The target was acyl carrier protein from Strongyloidea.

Target sequence: MAMLQEELTETTVEDKLRRLTTFFTSKSFDEIDMSFDLNADINVDRGYFLEMMSGALTFHFGIETDASTLESFQTLGDIAEYINSRQ

Starting minibinder sequence: SLEEDAIERFRRLLAEARRRRRPAIEFQFPPSATVEEARAIAERILELFPPYLRGATLDRIADGRLGALFFLERQ

Backbone model:
């Protein structure tokens, strides 16, 4: 069933990243925290995940990035720190 | 109407995304759209196209307008 997730106010960067990851990996929201390993814990193609995440970061956060930039990060928390440093 | 125009635009974006095998559709609402209007439209889109869509996120986008990221089913 398709669901609309509204992230407009009072949603942290961390929770937004967790929600996006549920769409990209089919893991549940509760299975995902900032220690989520972008190599060991994703159950999809890594290139796919990084491409989807980079697009989402650009679209919602206005961060000019790409999959190759995200390849240097090891955890979802590293992505969160990246976002927070660029706001 | 705002809704009818949005649905027609979405239908075109969906056809292109499927042709190109894109995993998501970036959908921008006009600056005049309220949160309530955007939510209603996004929900209507999810009701109209369920075989193709996994879900969507509604949030602000970089220019401050409302935007939705619709995720396509993998096939």
């Amino acid at each position: 069933m398709a669901m609309l997730q509204e992230e407009l106010t009072e949603t942290t960067v961390e929770d937004k990243l967790r929600r996006l990851t549920t769409f990209f990996t089919s893991k549940s929201f509760d299975e995902i925290d900032m220690s989520f390993d972008l190599n060991a814990d994703i159950n999809v193609d890594r290139g796919y995940f990084l491409e989807m995440m980079s697009g989402a970061l650009t679209f919602h956060f206005g961060i000019e990035t790409d999959a190759s930039t995200l390849e240097s990060f090891q955890t979802l928390g590293d992505i969160a720190e990246y976002i927070n440093s660029r706001q | 109407s705002l809704e009818e125009d949005a649905i027609e635009r979405f239908r075109r974006l969906l056809a292109e995304a499927r042709r190109r095998r894109r995993p998501a559709i970036e959908f921008q609402f006009p600056p005049s759209a309220t949160v309530e209007e955007a939510r209603a439209i996004a929900e209507r889109i999810l009701e109209l196209f369920p075989p193709y869509l996994r879900g969507a996120t509604l949030d602000r986008i970089a220019d401050g307008r409302l935007g939705a990221l619709f995720f396509l089913e993998r096939q």

All structures and binding effects described here were computed, and none were measured.

## Variant 1: F71Y

The starting sequence served as the first working design. F71Y added a hydroxyl to a ring in the binder's third strand that lay against target F23, F24 and M52. In essence, the edit pushed predicted binding downward, and it was dropped. No reliable bound arrangement emerged. Burying a hydroxyl among nonpolar side chains without a hydrogen-bond partner was probably costly.

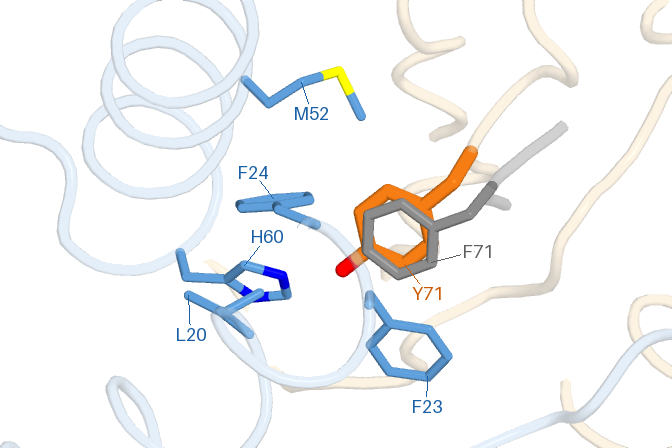
F71Y near target L20, F23, F24 and M52, with the old side chain gray, the new one orange and target residues blue. Dashes in these pictures mark polar contacts in a single prediction; the text goes by what most predictions agree on, which may be fewer bonds.

## Variant 2: R19A/L46G/D59S

Three binder side chains were shortened. R19, in the first helix, had no lasting target contact; L46, in the second, touched target A2 and L4; and D59, in the second strand, met target E7 and H60 and formed a salt bridge with K16. Relative to the working design, R19A/L46G/D59S gave a poorer predicted binder and was discarded. The complex could not be modelled with confidence. Glycine may have removed a hydrophobic contact and loosened the helix, but no edit was tested alone.

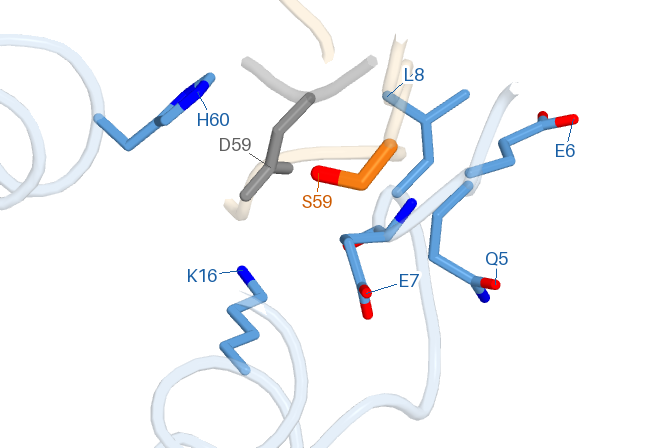
D59S, laid onto the earlier design's pose, near target E7, K16 and H60.

## Variant 3: T57I/A62P

Binder T57, in the second strand, rested on target F23, while A62, in the following loop, grazed target F59, H60 and G62. T57I/A62P was expected to strengthen the complex, and both edits entered the working design.

I57 reached target E7, R19, L20 and F23, and P62 settled against target H60, F61 and G62. Isoleucine keeps threonine's strand-favoring branched shape while adding nonpolar surface, and proline restricts a loop's motion. Either effect, or both, could have contributed.

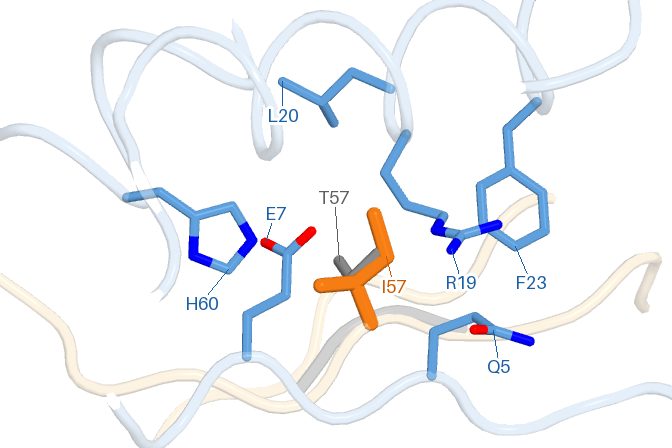
T57I beside target E7, R19, L20 and F23.

## Variant 4: E26W/R54Y

Aromatic rings replaced binder E26, which touched target F59 from the first strand, and R54, which lay against target F23 and hydrogen-bonded to its backbone from the second. Predicted affinity after E26W/R54Y was greatly reduced, and neither edit was kept.

W26 covered target G55, A56 and F59, and Y54 preserved both interactions with F23. However, binder L69 lost target A56 and H60, so tryptophan may have displaced existing packing.

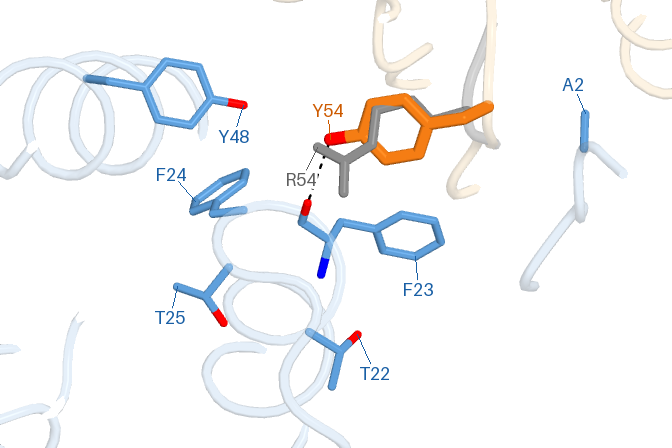
R54Y near target F23, F24 and Y48.

## Variant 5: D59Y

Binder D59 formed its salt bridge with target K16 but also lay against the like-charged E7. With D59Y in the binder, affinity was predicted to fall sharply, so aspartate stayed. Y59 touched target E7, F59 and H60 without the salt bridge, while binder R54, P62 and L69 each lost a contact. The ring was probably too bulky for this strand position, outweighing any relief of charge repulsion.

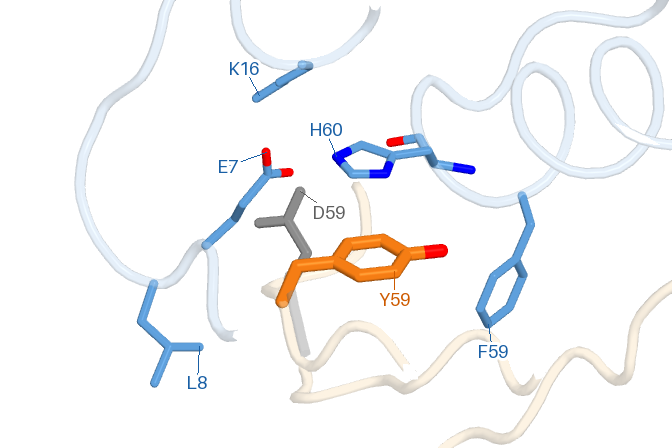
D59Y among target E7, K16, F59 and H60.

## Variant 6: E43L

E43L put a hydrophobic side chain where the binder's second helix touched target L4. The edit left predicted binding essentially where it was and was not adopted. L43 touched the same residue, suggesting that the carbon portion of glutamate already supplied what this contact needed.

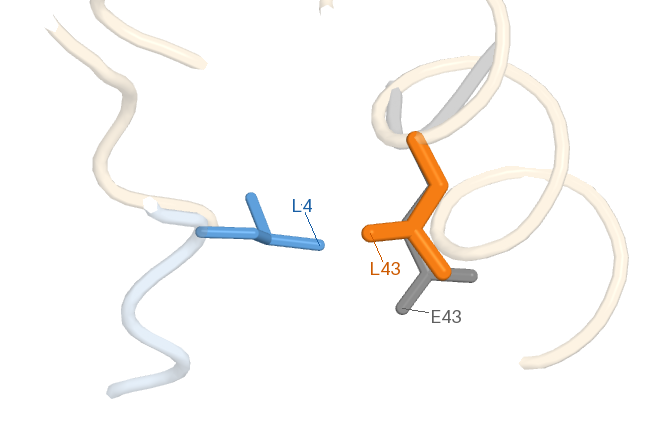
E43L next to target L4.

## Variant 7: I57A/L58Y/R60Y

All three edits fell in the binder's second strand. I57 contacted target E7, R19, L20 and F23; L58 made backbone hydrogen bonds with target Q5 and E7 and touched E6 and L8; and R60 skimmed target L8 and H60. Compared with the working design, I57A/L58Y/R60Y was a far poorer predicted binder and was rejected.

Its placement on the target was uncertain. Lost packing at position 57 or crowding at 58 could have disturbed the pairing between binder and target strands.

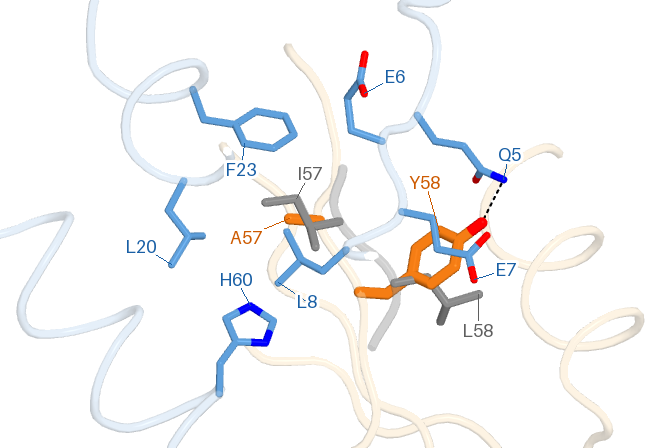
I57A and L58Y with target Q5, E6, E7, L8, L20 and F23.

## Variant 8: Q28W/P62W

Binder Q28, in the first strand, touched target F59, and loop residue P62 lay on target H60, F61 and G62. Q28W/P62W was expected to weaken the complex and was set aside. The tryptophans kept those partners without adding any, while binder V35, L69 and F71 lost target L8, H60 and L20, respectively. Accommodating the large rings may have shifted the binder.

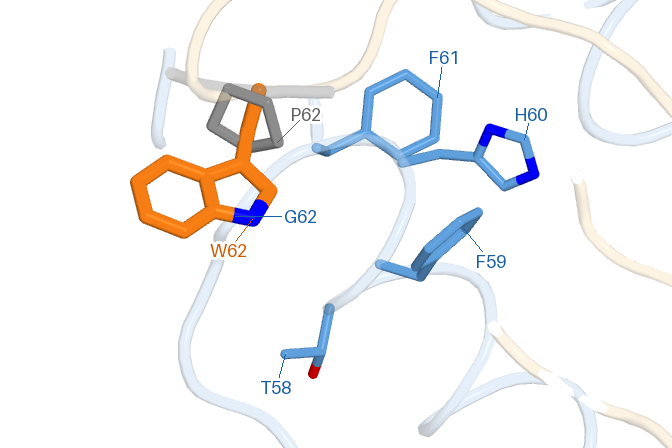
P62W beside target H60, F61 and G62.

## Variant 9: P23M/A56H/L58Y

Binder P23 touched target Y48 and M52 from a loop. In the second strand, the backbone of A56 paired with target M3 and Q5, and that of L58 with Q5 and E7. A binder carrying P23M/A56H/L58Y was predicted to lose much of its affinity, and the working design stood. No dependable complex was obtained. L58Y had also appeared in variant 7, which cast suspicion on it without isolating it.

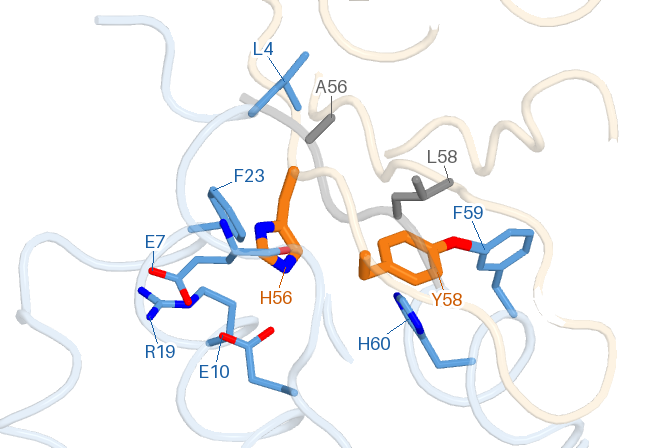
L58Y and A56H with target L4, E7, F23 and H60.

## Variant 10: E26R/F71L

Binder E26 contacted target F59, and F71 sat among target L20, F23, F24 and M52. Overall, E26R/F71L moved computed binding downward and was not retained. R26 touched target T58 and F59, while L71 kept F23, F24 and M52 but no longer reached L20. Leucine may have underfilled this hydrophobic site, although the charge reversal could also have mattered.

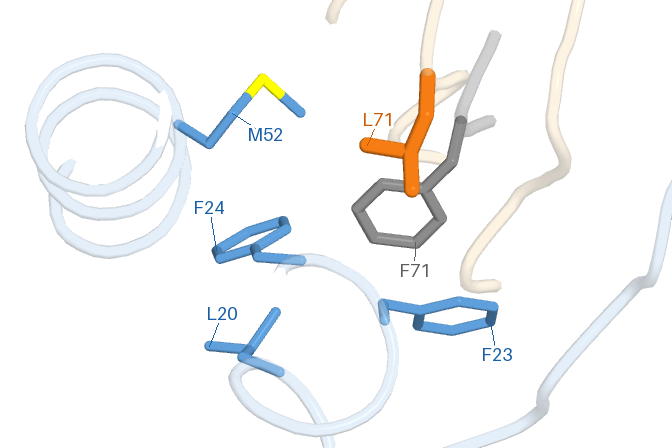
F71L among target L20, F23, F24 and M52.

## Variant 11: E26I/R39N/I57Y

Binder E26 rested on target F59, R39 in the second helix formed a salt bridge with target E6, and I57 met target E7, R19, L20 and F23. Against the working design, E26I/R39N/I57Y was modelled as a much poorer binder and was dropped.

I26 still touched F59, but N39 only brushed target L4 and E6. Y57 exchanged target E7 for Q5 and H60, while binder P62 lost H60. Both the missing salt bridge and crowding by tyrosine were plausible causes.

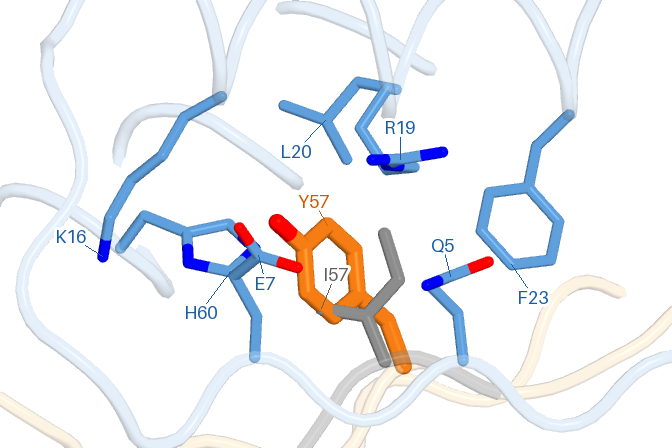
I57Y near target Q5, R19, L20, F23 and H60.

## Variant 12: R60T

Binder R60, in the second strand, made only glancing contact with target L8 and H60. R60T was expected to strengthen the complex, and it joined T57I/A62P in the working design. T60 touched the same residues just as lightly, so the contacts did not explain the gain. Threonine's preference for strands may have steadied this segment.

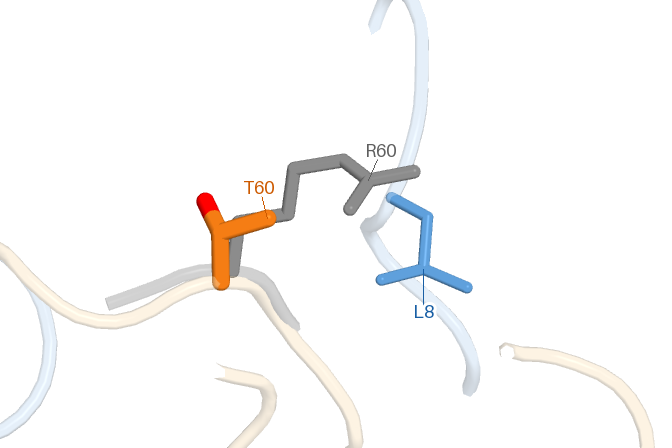
R60T near target L8.

## Variant 13: L46A/D59S/I61T

Binder L46 touched target A2 and L4, D59 lay by target E7 and K16, and I61, in the second strand, rested on target F59. Computed affinity after L46A/D59S/I61T was far lower, and the variant was discarded.

A46 lost L4 and scarcely reached A2. S59 kept E7 but gave up the K16 salt bridge, and T61 stayed on F59. As in variant 2, shortening L46 may have removed useful packing, though the other edits could have shared the blame.

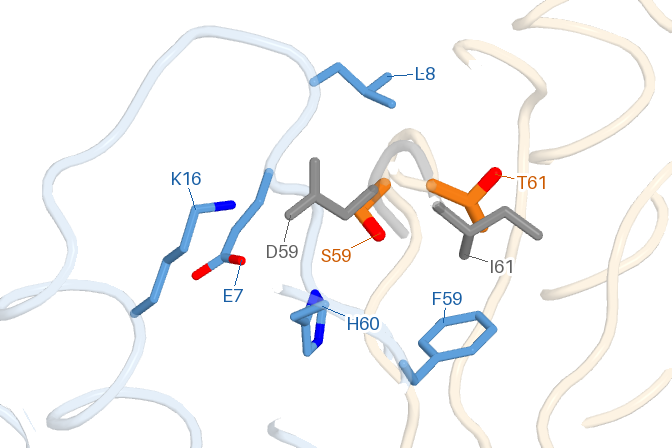
D59S and I61T with target E7, K16, F59 and H60.

## Variant 14: D59S/I61T/E73R

The same edits to binder D59, by target E7 and K16, and I61, on target F59, now came with L46 intact and a change at E73, a loop residue without stable target contact. With D59S/I61T/E73R, affinity was predicted to rise, and all three edits entered the working design.

S59 hydrogen-bonded to the backbone of target E7 and touched E7 and F59. T61 kept F59, and R73 grazed target Y48. Serine may have repaid the lost salt bridge by adding that bond and removing repulsion. The contrast with variant 13 pointed to the value of L46, R73 or both.

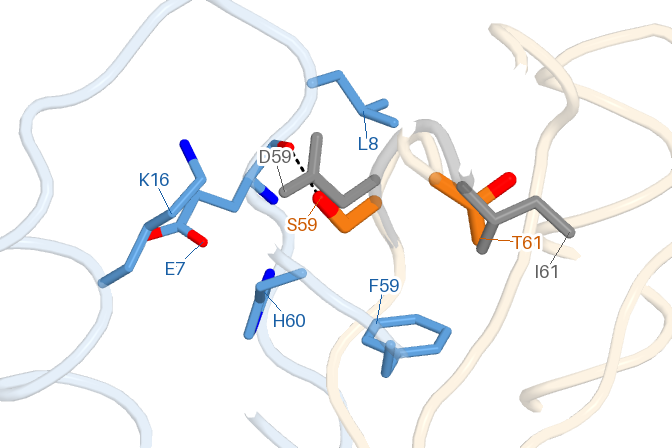
D59S and I61T beside target E7, L8, K16 and F59.

## Variant 15: R22K/L69F/F71L

Binder loop residue R22 skimmed target Y48 and E51. In the third strand, L69 touched target A56 and F59, and F71 met target L20, F23, F24 and M52. Taken together, R22K/L69F/F71L drove predicted binding far downward and was rejected.

K22 had no lasting contact, F69 added target F24 and G55, and L71 again lost L20. A ring at position 69 apparently could not substitute for one at 71.

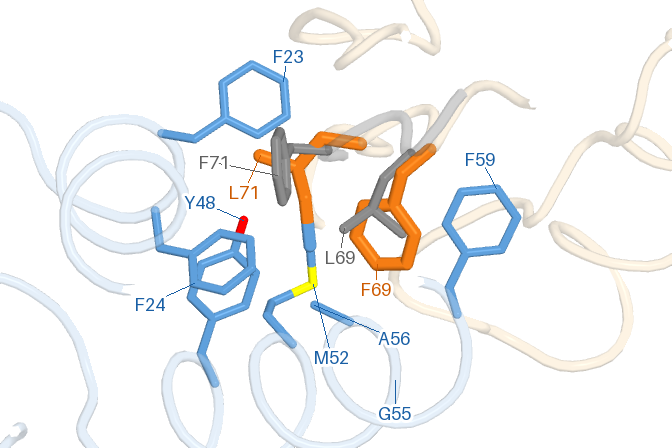
L69F and F71L against target F23, F24, M52, A56 and F59.

## Variant 16: R21I/R73K

Binder loop residues R21 and R73 lightly touched target E51 and Y48, respectively. Relative to the working design, R21I/R73K made a much poorer predicted binder, so both arginines remained. Neither replacement held a target contact, and binder P23, E26 and R54 lost target Y48, G55 and F24, respectively. Removing a positive charge near E51 may have mattered, but such faint original contacts did not readily explain so large a loss.

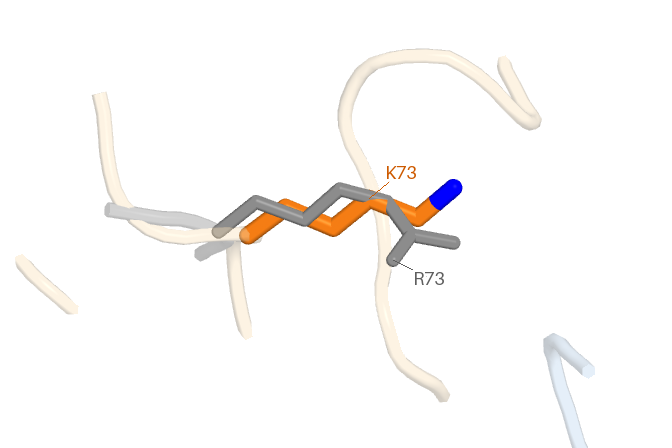
R73K, with no target residue close enough to be drawn.

## Variant 17: P23M/R54I

Binder P23 lay on target Y48, E51 and M52, while R54 hydrogen-bonded to the backbone of target F23 and touched F24. P23M/R54I was expected to weaken the complex greatly and was not kept.

M23 lost E51, and I54 touched F23 without a hydrogen bond. That missing bond or a more flexible loop could have been responsible. Variant 4 had fared badly with the bond intact, so preserving it was no guarantee.

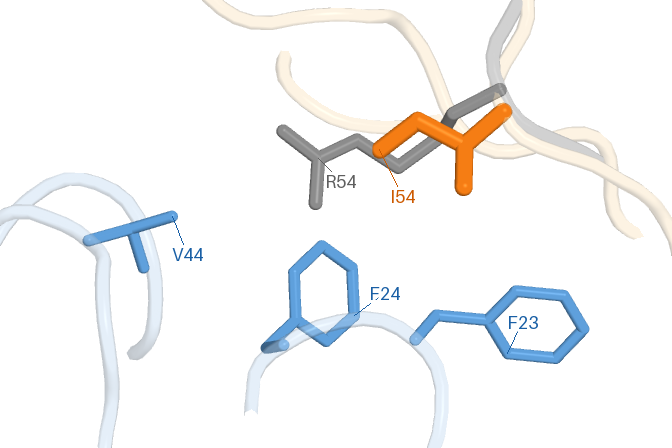
R54I near target F23, F24 and V44.

## Variant 18: A68F

A68F enlarged a residue in the binder's third strand that scarcely reached target F59. Modelled affinity after the edit was sharply reduced, and alanine stayed. No trustworthy bound structure was available to show why. The ring may have crowded the binder's own fold or the neighboring interface.

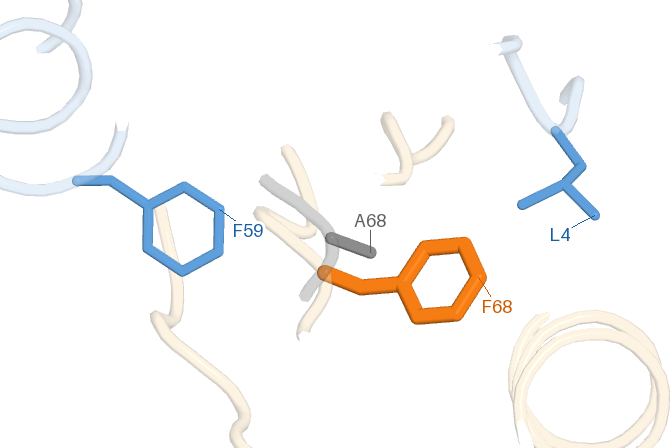
A68F with target L4 and F59.

## Variant 19: S59T/T61E

Binder S59 hydrogen-bonded to the backbone of target E7, and both S59 and T61 touched target F59. For a binder carrying S59T/T61E, affinity was predicted to fall steeply, and the edits were dropped.

T59 lost the bond and only brushed target E7 and L8, while E61 held no stable contact. The added methyl may have misaligned the hydroxyl, and glutamate probably suited the aromatic surface poorly.

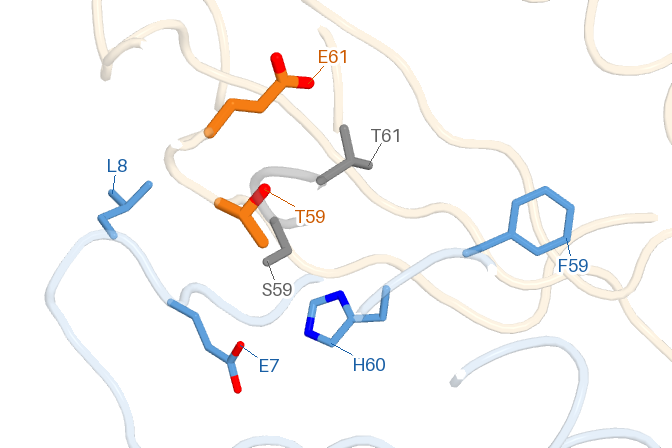
S59T and T61E near target E7, L8, F59 and H60.

## The final design

The best design was variant 14, which carried T57I/D59S/R60T/I61T/A62P/E73R and was predicted to bind far better than the starting design.

Final sequence: SLEEDAIERFRRLLAEARRRRRPAIEFQFPPSATVEEARAIAERILELFPPYLRGAILSTTPDGRLGALFFLRRQ

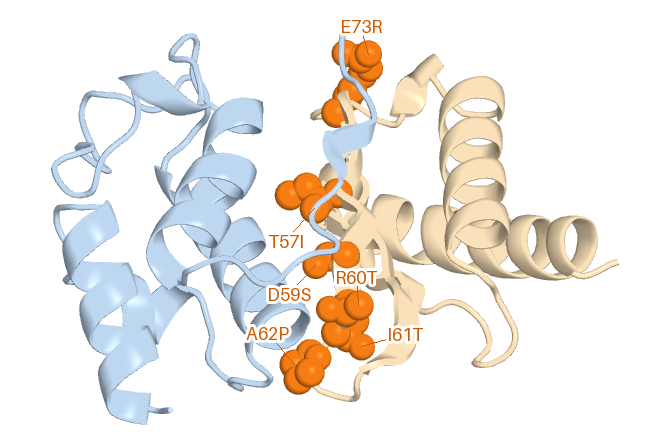
The whole final complex, with the target pale blue, the binder pale orange and side chains that differ from the start as orange spheres.

The predictions favored a binder that paired its second strand, through the backbones of A56 and L58, with target M3, Q5 and E7. Alongside, binder L46 supplied a hydrophobic contact with target L4, and R39 a positive charge for target E6. Position 43 accepted glutamate or leucine.

The target's helices appeared to suit closely fitted nonpolar side chains: binder I57 and F71 around target L20 and F23, L69 on target A56 and F59, P23 on target Y48 and M52, and P62 on target H60 and F61. Binder R54 added a hydrogen bond to the backbone of target F23. The favored design had small hydroxyl-bearing residues at 59 to 61 and arginines at 21 and 73, although R60T was the only gain traced to a single edit.

The predictions argued most directly against tyrosine at binder position 59 or 71 and phenylalanine at 68. Combined edits also cautioned against shrinking L46 or F71, placing large rings along the second strand, and introducing a negative charge at 61.